# Substitutions in an antibody Fv against a Thermosphaera aggregans receiver protein

A lone tyrosine, the only aromatic residue in the binding site, sat at the end of an acidic helix, next to a strand and a proline-bearing loop. This surface belonged to the target, a response regulator receiver protein from Thermosphaera aggregans.

Target sequence: MVGNNIIVVTVGKGWVSSLASSEKLLVYDMDSRKILAEIPSPGINIDVLEDLLDEYDASILVSTSIPEESILAIEEGGVKIHIVKPVKLEEFLENL

Starting antibody Fv: VH: QVQLVQSGAEVKKPGSSVKVSCKASGGKINDLALGWVRQAPGQGLEWVGSVIPPQGLTNYARKFQGRVTITADKSSNIAYMELTSLRFEDTAVYYCARAVGYYDSEFGSLVPTGMDVWGQGTTVTVSS VL: QSALTQPPSASGSPGQSVTISCTGTYNYPSLIIYFSWYQQHAGKVPKLMIFEDSKRPSGVPDRFSGSKSGNTASLTVSGLQAEDEADYYCSSSPFPLLSSVFGGGTKLTVL

Co-folded model of the target and the binder:
Amino acid sequence: MVGNNIIVVTVGKGWVSSLASSEKLLVYDMDSRKILAEIPSPGINIDVLEDLLDEYDASILVSTSIPEESILAIEEGGVKIHIVKPVKLEEFLENL
Amino acid sequence: QVQLVQSGAEVKKPGSSVKVSCKASGGKINDLALGWVRQAPGQGLEWVGSVIPPQGLTNYARKFQGRVTITADKSSNIAYMELTSLRFEDTAVYYCARAVGYYDSEFGSLVPTGMDVWGQGTTVTVSS
Amino acid sequence: QSALTQPPSASGSPGQSVTISCTGTYNYPSLIIYFSWYQQHAGKVPKLMIFEDSKRPSGVPDRFSGSKSGNTASLTVSGLQAEDEADYYCSSSPFPLLSSVFGGGTKLTVL
């Protein structure tokens, strides 16, 4: 499966959100510009998050904030963390 | 009692698209967890994708990612599955089915654990 | 992506018990994996026989039972009857992934 350009975005109330307050994860393929999946957010349950990121071969996790104690685990899984300011999801996707 | 009625058979050429409909009765389409499953002639069942309430979360099998879109029209109570860039191997019967399970309050989501109500199937034939 | 392995065929005589296995290679221990089983007679739509590993929908006889151990689900058909001759499919659903995978199916023959 080719998935080198898969990003995962933490989303709440139609906005890019923090991991902790997120309602869903949006799995997005930058190459096809398509949403591949929408998953109920594990929040700060890092073990579940890591399994979900691994399933999709995600390369980037996009969020407004990630708990500091979680950053190392996520980066050790080969996923870059990209922190952004709060922005409407559709505006974020349009500017990719 | 929920019932699912699908659109009629389709014959398509390679490279074209098909949009299969699934009309719900006995329940609102946006309240149903729906799976889409296909079966090629003489072959087994193959999951295509699903939509899960209440957030309308969608997920697609990897082999269909980029080619499939699942939508619903709340006003007509119809769900749709659209498959693009059709190939000969996409020839199959396409089913919609209601998933059952339980609600998980920690995740705020239905946990689907089976598909209990099936549409009658829509035969899609891809031929030149 | 996960795969489910079923034997391609199984058989038994009327009144006997037959067990069909379904083994996954899915290895995400933080996810909860639920199995379901479907019966399909030739030319008919699939019918749910077991969901959530071991639950029967209303109207499914109790001679159909399901169980799970690790990544292996089992469907047992006891008191085998001629009408049980069909294809049987397992499916797994790892939560919260919200995906499904079907096994290749088992053709059950009643001798």

All structures and binding outcomes described here were computed, not measured. Binder residues carry the prefix H: for the heavy chain or L: for the light chain, target residues have no prefix, and numbering runs sequentially along each chain. Each candidate was built on and compared with the reference, the best design up to that point.

## L:I32K/L:S99R

Neither L:Ile32 in CDR-L1 nor L:Ser99 in CDR-L3 had a steady contact with the target. Predicted binding by this candidate far surpassed that of the starting design, and it became the reference.

L:Arg99 formed a salt bridge with Glu55 and lay against Tyr56. Nearby light-chain packing increased, although H:Thr58 and L:Ser30 lost some hydrogen bonding. A long cation reaching the acidic helix plausibly explained the gain, but L:Lys32, despite lacking steady contacts, may have contributed.

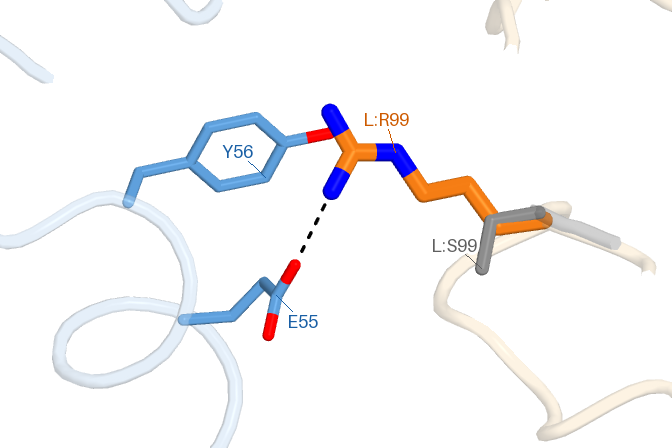
L:S99R is shown beside Glu55 and Tyr56, with the old side chain gray, the new one orange and target residues blue. Here and below, any dashes link polar atoms that lie close in one sampled model; the text counts only contacts that most of the models share.

## H:N59D/L:L31T

H:Asn59 in CDR-H2 touched Ala37 and hydrogen-bonded to Tyr56, while L:Leu31 in CDR-L1 rested on Val48, Asp51 and Leu52. The modelled candidate greatly underperformed the reference and was dropped.

H:Asp59 kept the hydrogen bond, but L:Thr31 only grazed Asp51. Lost hydrophobic packing, extra negative charge near an acidic surface, or both could have been responsible.

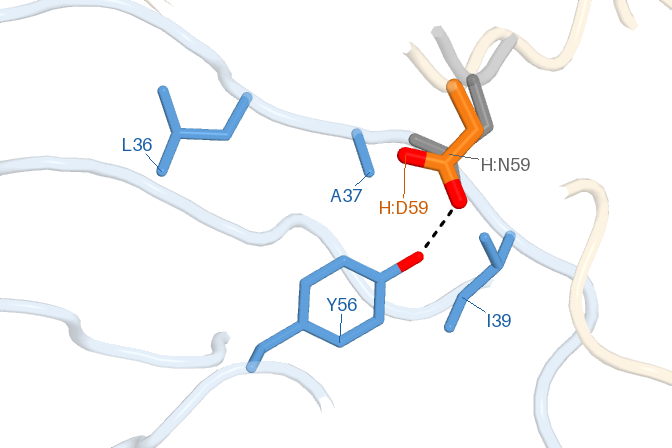
H:N59D is shown with Leu36, Ala37, Ile39 and Tyr56.

## L:S30W/L:L31V

L:Ser30 touched Asp47 and Val48 and made a backbone hydrogen bond to Asp51, next to where L:Leu31 met the helix. The prediction was a far looser binder than the reference, which stayed in place.

L:Trp30 contacted the same three residues and hydrogen-bonded to Asp47, whereas L:Val31 had no lasting contact. Shortening the leucine again looked costly, though the tryptophan's effect could not be separated.

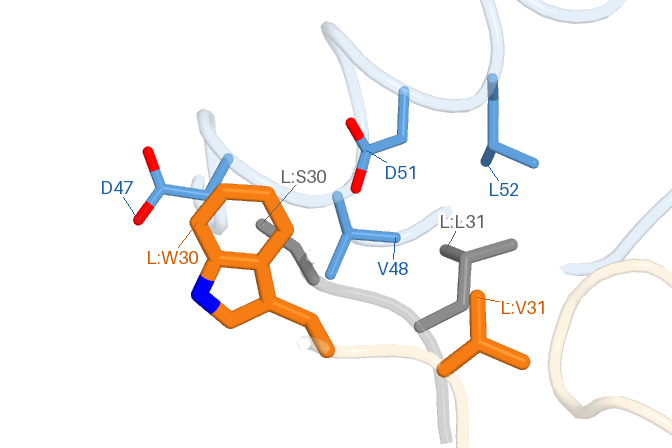
L:S30W/L:L31V is shown with Asp47, Val48, Asp51 and Leu52.

## L:Y28F/L:S30D

In CDR-L1, L:Tyr28 leaned on Glu55 and hydrogen-bonded to it, and L:Ser30 lay by Asp47 and Asp51. This candidate was computed to be a much worse binder and was set aside.

No reliable binding geometry emerged. Phenylalanine lacked the hydrogen-bonding hydroxyl, and aspartate would probably have been repelled by the two target carboxylates.

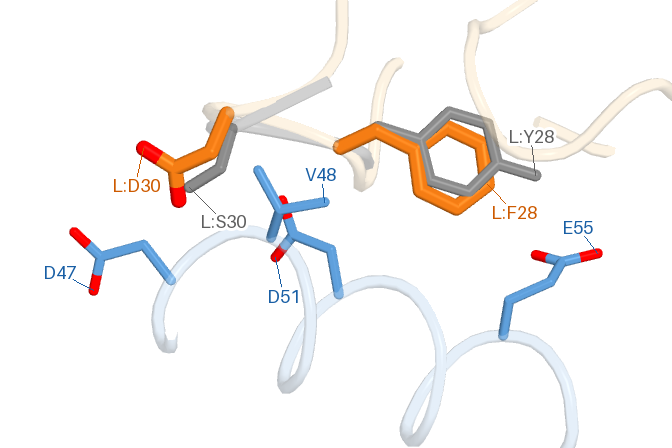
L:Y28F/L:S30D is shown with Asp47, Val48, Asp51 and Glu55.

## H:T58K/L:R99S

H:Thr58 in CDR-H2 paired backbone to backbone with Glu38, and L:Arg99 engaged Glu55 and Tyr56. In silico, the substitutions sharply lowered affinity, so the reference stood.

The complex could not be modelled with confidence. Removing the arginine's salt bridge was a plausible cause, but this pair alone could not clear the lysine.

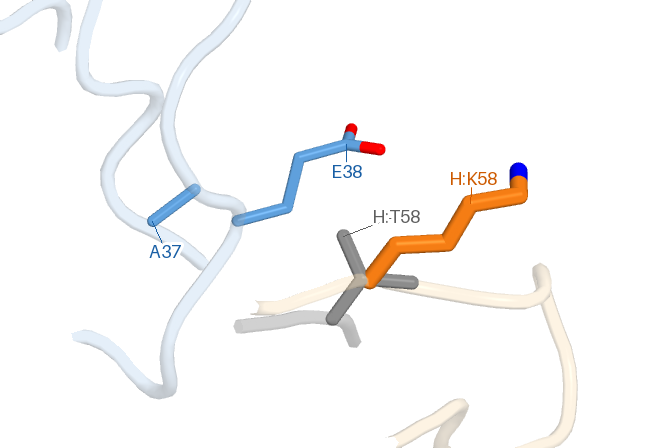
H:T58K is overlaid on the reference pose near Ala37 and Glu38.

## H:S109G/L:Y28S

H:Ser109 in CDR-H3 touched Pro40, while L:Tyr28 hydrogen-bonded to Glu55. Predicted binding trailed far behind that of the reference, and neither substitution was kept.

The candidate's placement was uncertain. Both side chains had been trimmed, which may have removed support at the loop and the helix together.

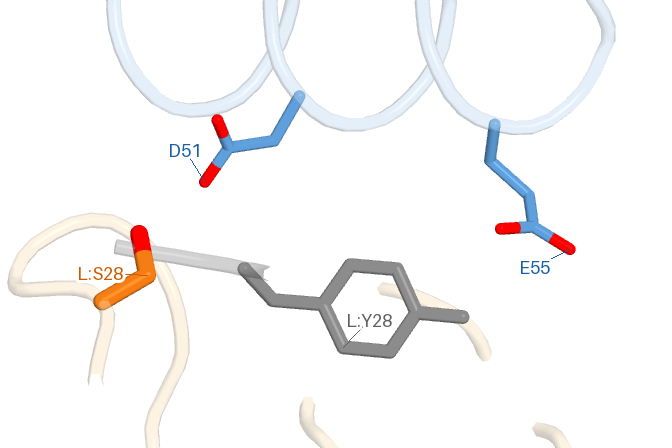
L:Y28S is overlaid on the reference pose near Asp51 and Glu55.

## H:G56E/H:L57W

In CDR-H2, H:Gly56 brushed Glu38, and H:Leu57 nestled among Lys24, Glu38, Ile39 and Pro40. The binder carrying these substitutions underperformed the reference in the prediction and was discarded.

H:Glu56 still only skimmed Glu38, while H:Trp57 kept all the leucine's partners except Glu38. L:Phe95 lost contact with Pro40, and L:Pro96 with Leu52. The bulky indole may have shifted the fit, and the added acid may have repelled Glu38.

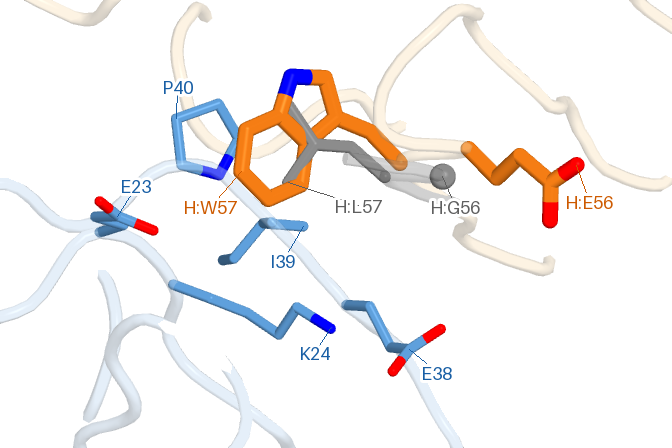
H:G56E/H:L57W is shown with Glu23, Lys24, Glu38, Ile39 and Pro40.

## L:S30R/L:R99V

L:Ser30 met the helix at Asp47, Val48 and Asp51, and L:Arg99 met it at Glu55 and Tyr56. Computed binding was roughly on par with the reference, which was retained.

L:Arg30 formed salt bridges with Asp47 and Asp51 and preserved the backbone hydrogen bond, while L:Val99 made no steady contact. Charge pairing gained at one end of the helix apparently offset its loss at the other.

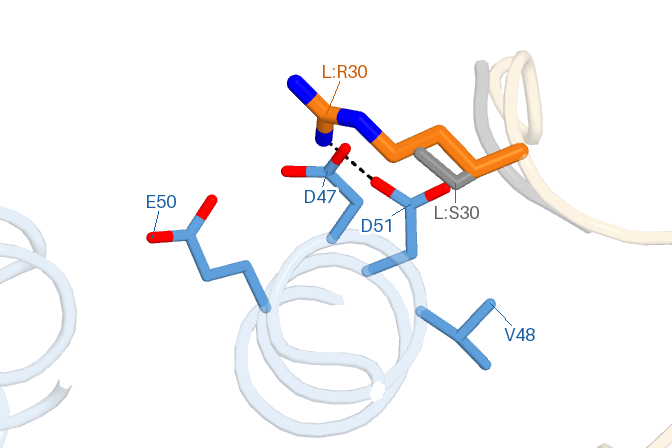
L:S30R is shown with Asp47, Val48, Glu50 and Asp51.

## L:S30Y/L:R99L

This candidate also replaced L:Ser30, beside Asp47 and Asp51, and L:Arg99, the partner of Glu55. It was predicted to be a far worse binder and went no further.

There was no dependable pose to inspect. Leucine could not maintain the salt bridge, and tyrosine, unlike arginine, offered no compensating charge, which could explain the contrast with the previous candidate.

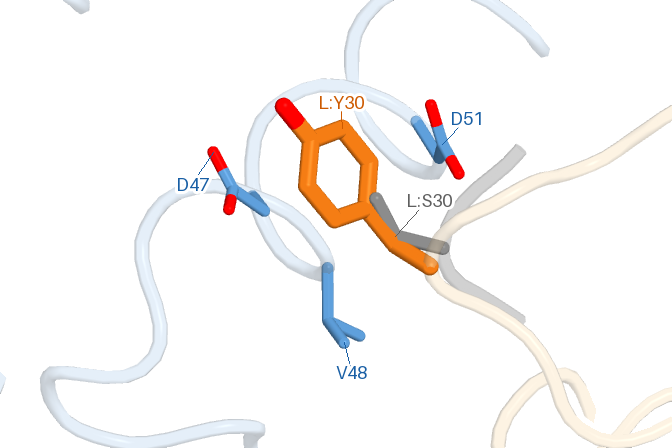
L:S30Y is overlaid on the reference pose near Asp47, Val48 and Asp51.

## H:T58K/L:S30G

Both original residues made backbone hydrogen bonds, H:Thr58 to Glu38 and L:Ser30 to Asp51. The pair was expected to lower affinity greatly, leaving the reference unchanged.

Modelling did not settle on a trustworthy complex. Glycine may have loosened CDR-L1 and given up the serine's packing against Asp47 and Val48, though its effect was not isolated.

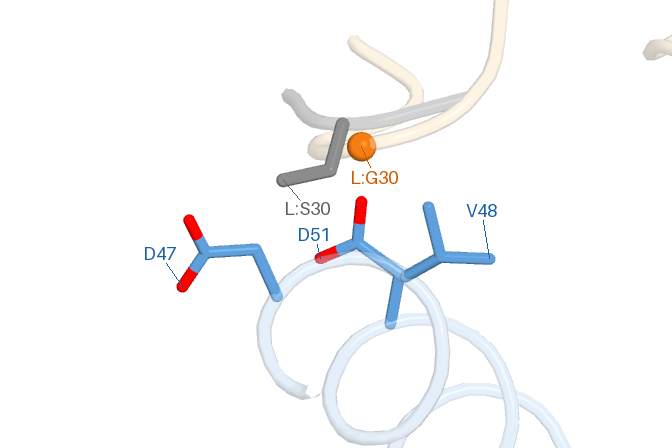
L:S30G is overlaid on the reference pose near Asp47, Val48 and Asp51.

## H:N59V/H:F107H

H:Asn59 hydrogen-bonded to Tyr56, and H:Phe107 in CDR-H3 covered Pro40, Ser41 and Pro42. Modelled binding fell far short of the reference, and the candidate was dropped.

Its contacts could not be assigned reliably. Valine had no polar side chain to offer Tyr56, and the smaller, more polar histidine probably suited the prolines less well.

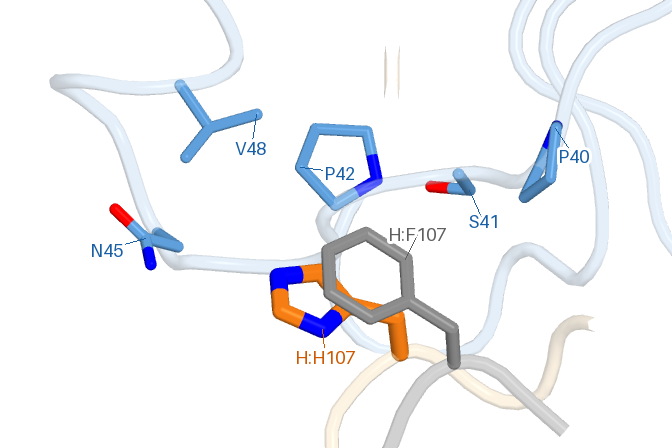
H:F107H is overlaid on the reference pose near Pro40, Ser41 and Pro42.

## H:T58S/L:P96T

H:Thr58 held the backbone of Glu38, while L:Pro96 in CDR-L3 fitted against Pro40, Val48 and Leu52. The calculation pointed to much looser binding, so neither substitution advanced.

Again the pose was unresolved. Serine could in principle keep a backbone bond, so losing the rigid, nonpolar proline seemed the likelier cause.

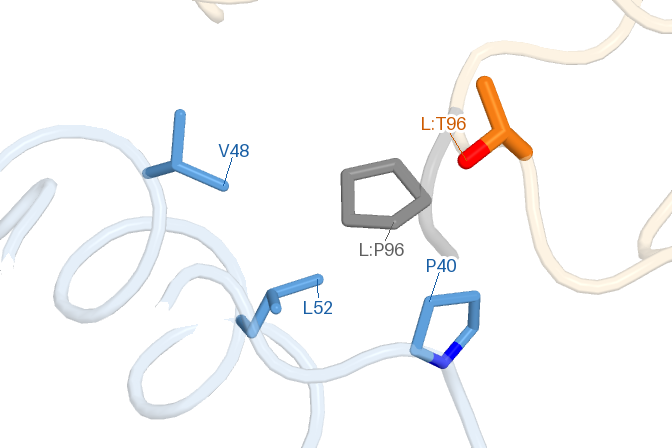
L:P96T is overlaid on the reference pose near Pro40, Val48 and Leu52.

## H:T58K/L:Y28R

H:Thr58 bonded to the strand at Glu38, and L:Tyr28 to the helix at Glu55. This candidate was predicted to be a better binder and became the reference.

H:Lys58 kept the backbone pairing. L:Arg28 formed a salt bridge with Glu55, lay along Asp51 and Asp54, and hydrogen-bonded to the Asp54 backbone. L:Tyr26 also gained a hydrogen bond to Glu55, while a few packing contacts disappeared elsewhere. Better charge complementarity was the likely benefit. The result also suggested that the earlier losses with H:T58K owed more to its companion substitutions.

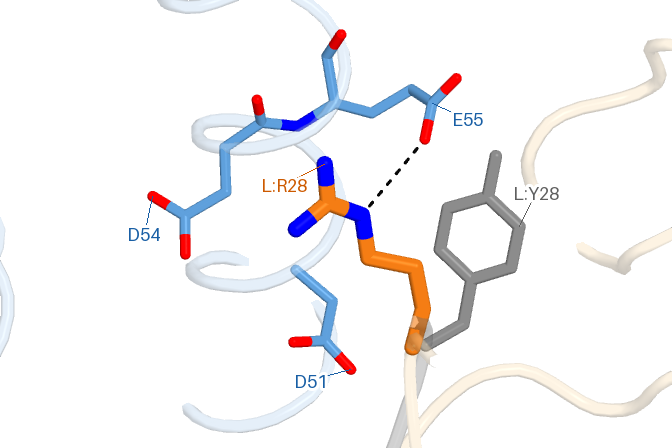
L:Y28R is shown with Asp51, Asp54 and Glu55.

## H:P54F/H:F107Y

H:Pro54 in CDR-H2 had no persistent target contact, whereas H:Phe107 spanned Pro40, Ser41 and Pro42. In silico, the substitutions raised affinity, and both were carried into a new reference.

H:Tyr107 packed against only Ser41 and Pro42, and H:Phe54 made no steady contact. H:Leu57 and H:Lys58 gained packing with Glu38, and a backbone hydrogen bond to Lys24 moved from H:Gln55 to H:Gly56. Removing the proline may have let CDR-H2 resettle, but the new residues' own contacts did not explain the gain.

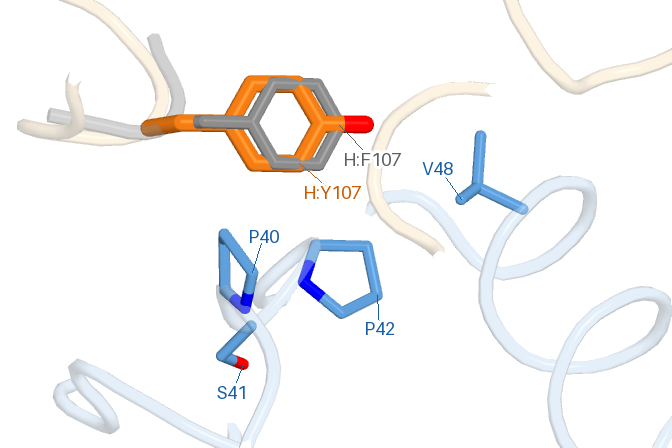
H:F107Y is shown with Pro40, Ser41, Pro42 and Val48.

## L:P96W/L:L98I

In CDR-L3, L:Pro96 touched Pro40, Val48 and Leu52, while L:Leu98 just reached Glu38 and Ile39. Predicted binding trailed the reference by a wide margin, and the pair was not kept.

L:Trp96 added contacts with Ser41 and Pro42, L:Ile98 remained peripheral, and L:Phe95 lost Pro40. These changes hardly accounted for so large a drop. As with L:P96T, the loop may have needed proline to hold its shape.

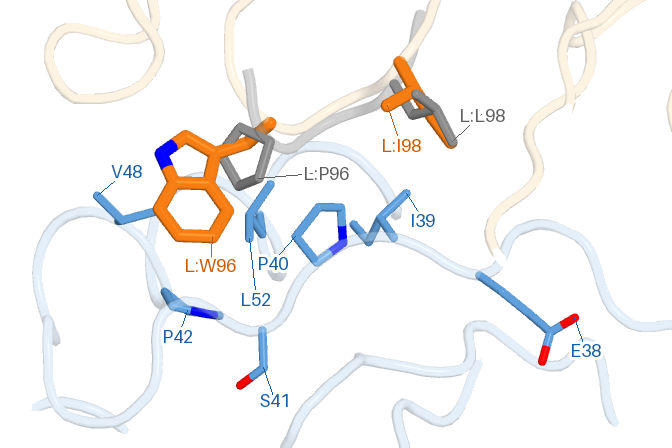
L:P96W/L:L98I is shown with Glu38 through Pro42, Val48 and Leu52.

## The final design and the target's preferences

The best design combined H:P54F/H:T58K/H:F107Y with L:Y28R/L:I32K/L:S99R. It was predicted to bind far better than the starting Fv, with a confidently modelled interface.

Final sequence: VH: QVQLVQSGAEVKKPGSSVKVSCKASGGKINDLALGWVRQAPGQGLEWVGSVIPFQGLKNYARKFQGRVTITADKSSNIAYMELTSLRFEDTAVYYCARAVGYYDSEYGSLVPTGMDVWGQGTTVTVSS VL: QSALTQPPSASGSPGQSVTISCTGTYNRPSLKIYFSWYQQHAGKVPKLMIFEDSKRPSGVPDRFSGSKSGNTASLTVSGLQAEDEADYYCSSSPFPLLRSVFGGGTKLTVL

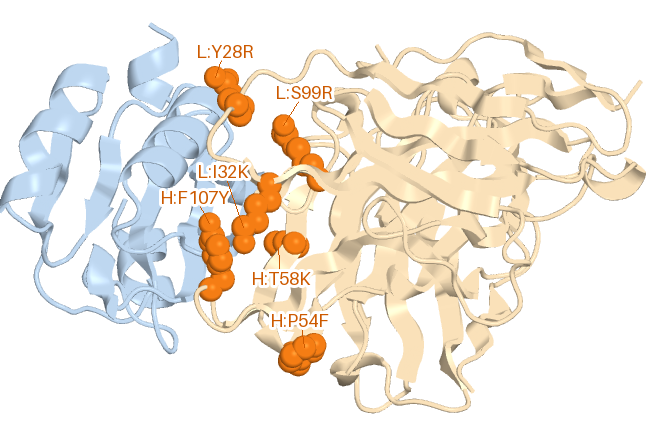
The whole final complex is shown with the target pale blue, the binder pale orange and side chains that differ from the start as orange spheres.

The predictions favored long, positive side chains facing the acidic helix. L:Arg28, L:Arg99 and the framework residue H:Arg62 all formed salt bridges with Glu55, and L:Tyr26 added a hydrogen bond. Beside them, nonpolar L:Leu31, L:Pro96 and L:Leu97 covered the patch around Leu52. Serine suited L:30, where arginine also appeared to be accommodated.

Along the strand, the favored arrangement was leucine at H:57, backbone pairing from H:58 to Glu38, and a neutral hydrogen-bonding side chain at H:59 for Tyr56. Over the proline-bearing loop, it was phenylalanine or tyrosine at H:107.

Because substitutions came in pairs, preferences at single positions remained inferences. With that caution, the predictions argued against adding acids near the target's carboxylates, removing partners of Glu55 without compensation, shortening L:Leu31, enlarging H:Leu57 or replacing L:Pro96.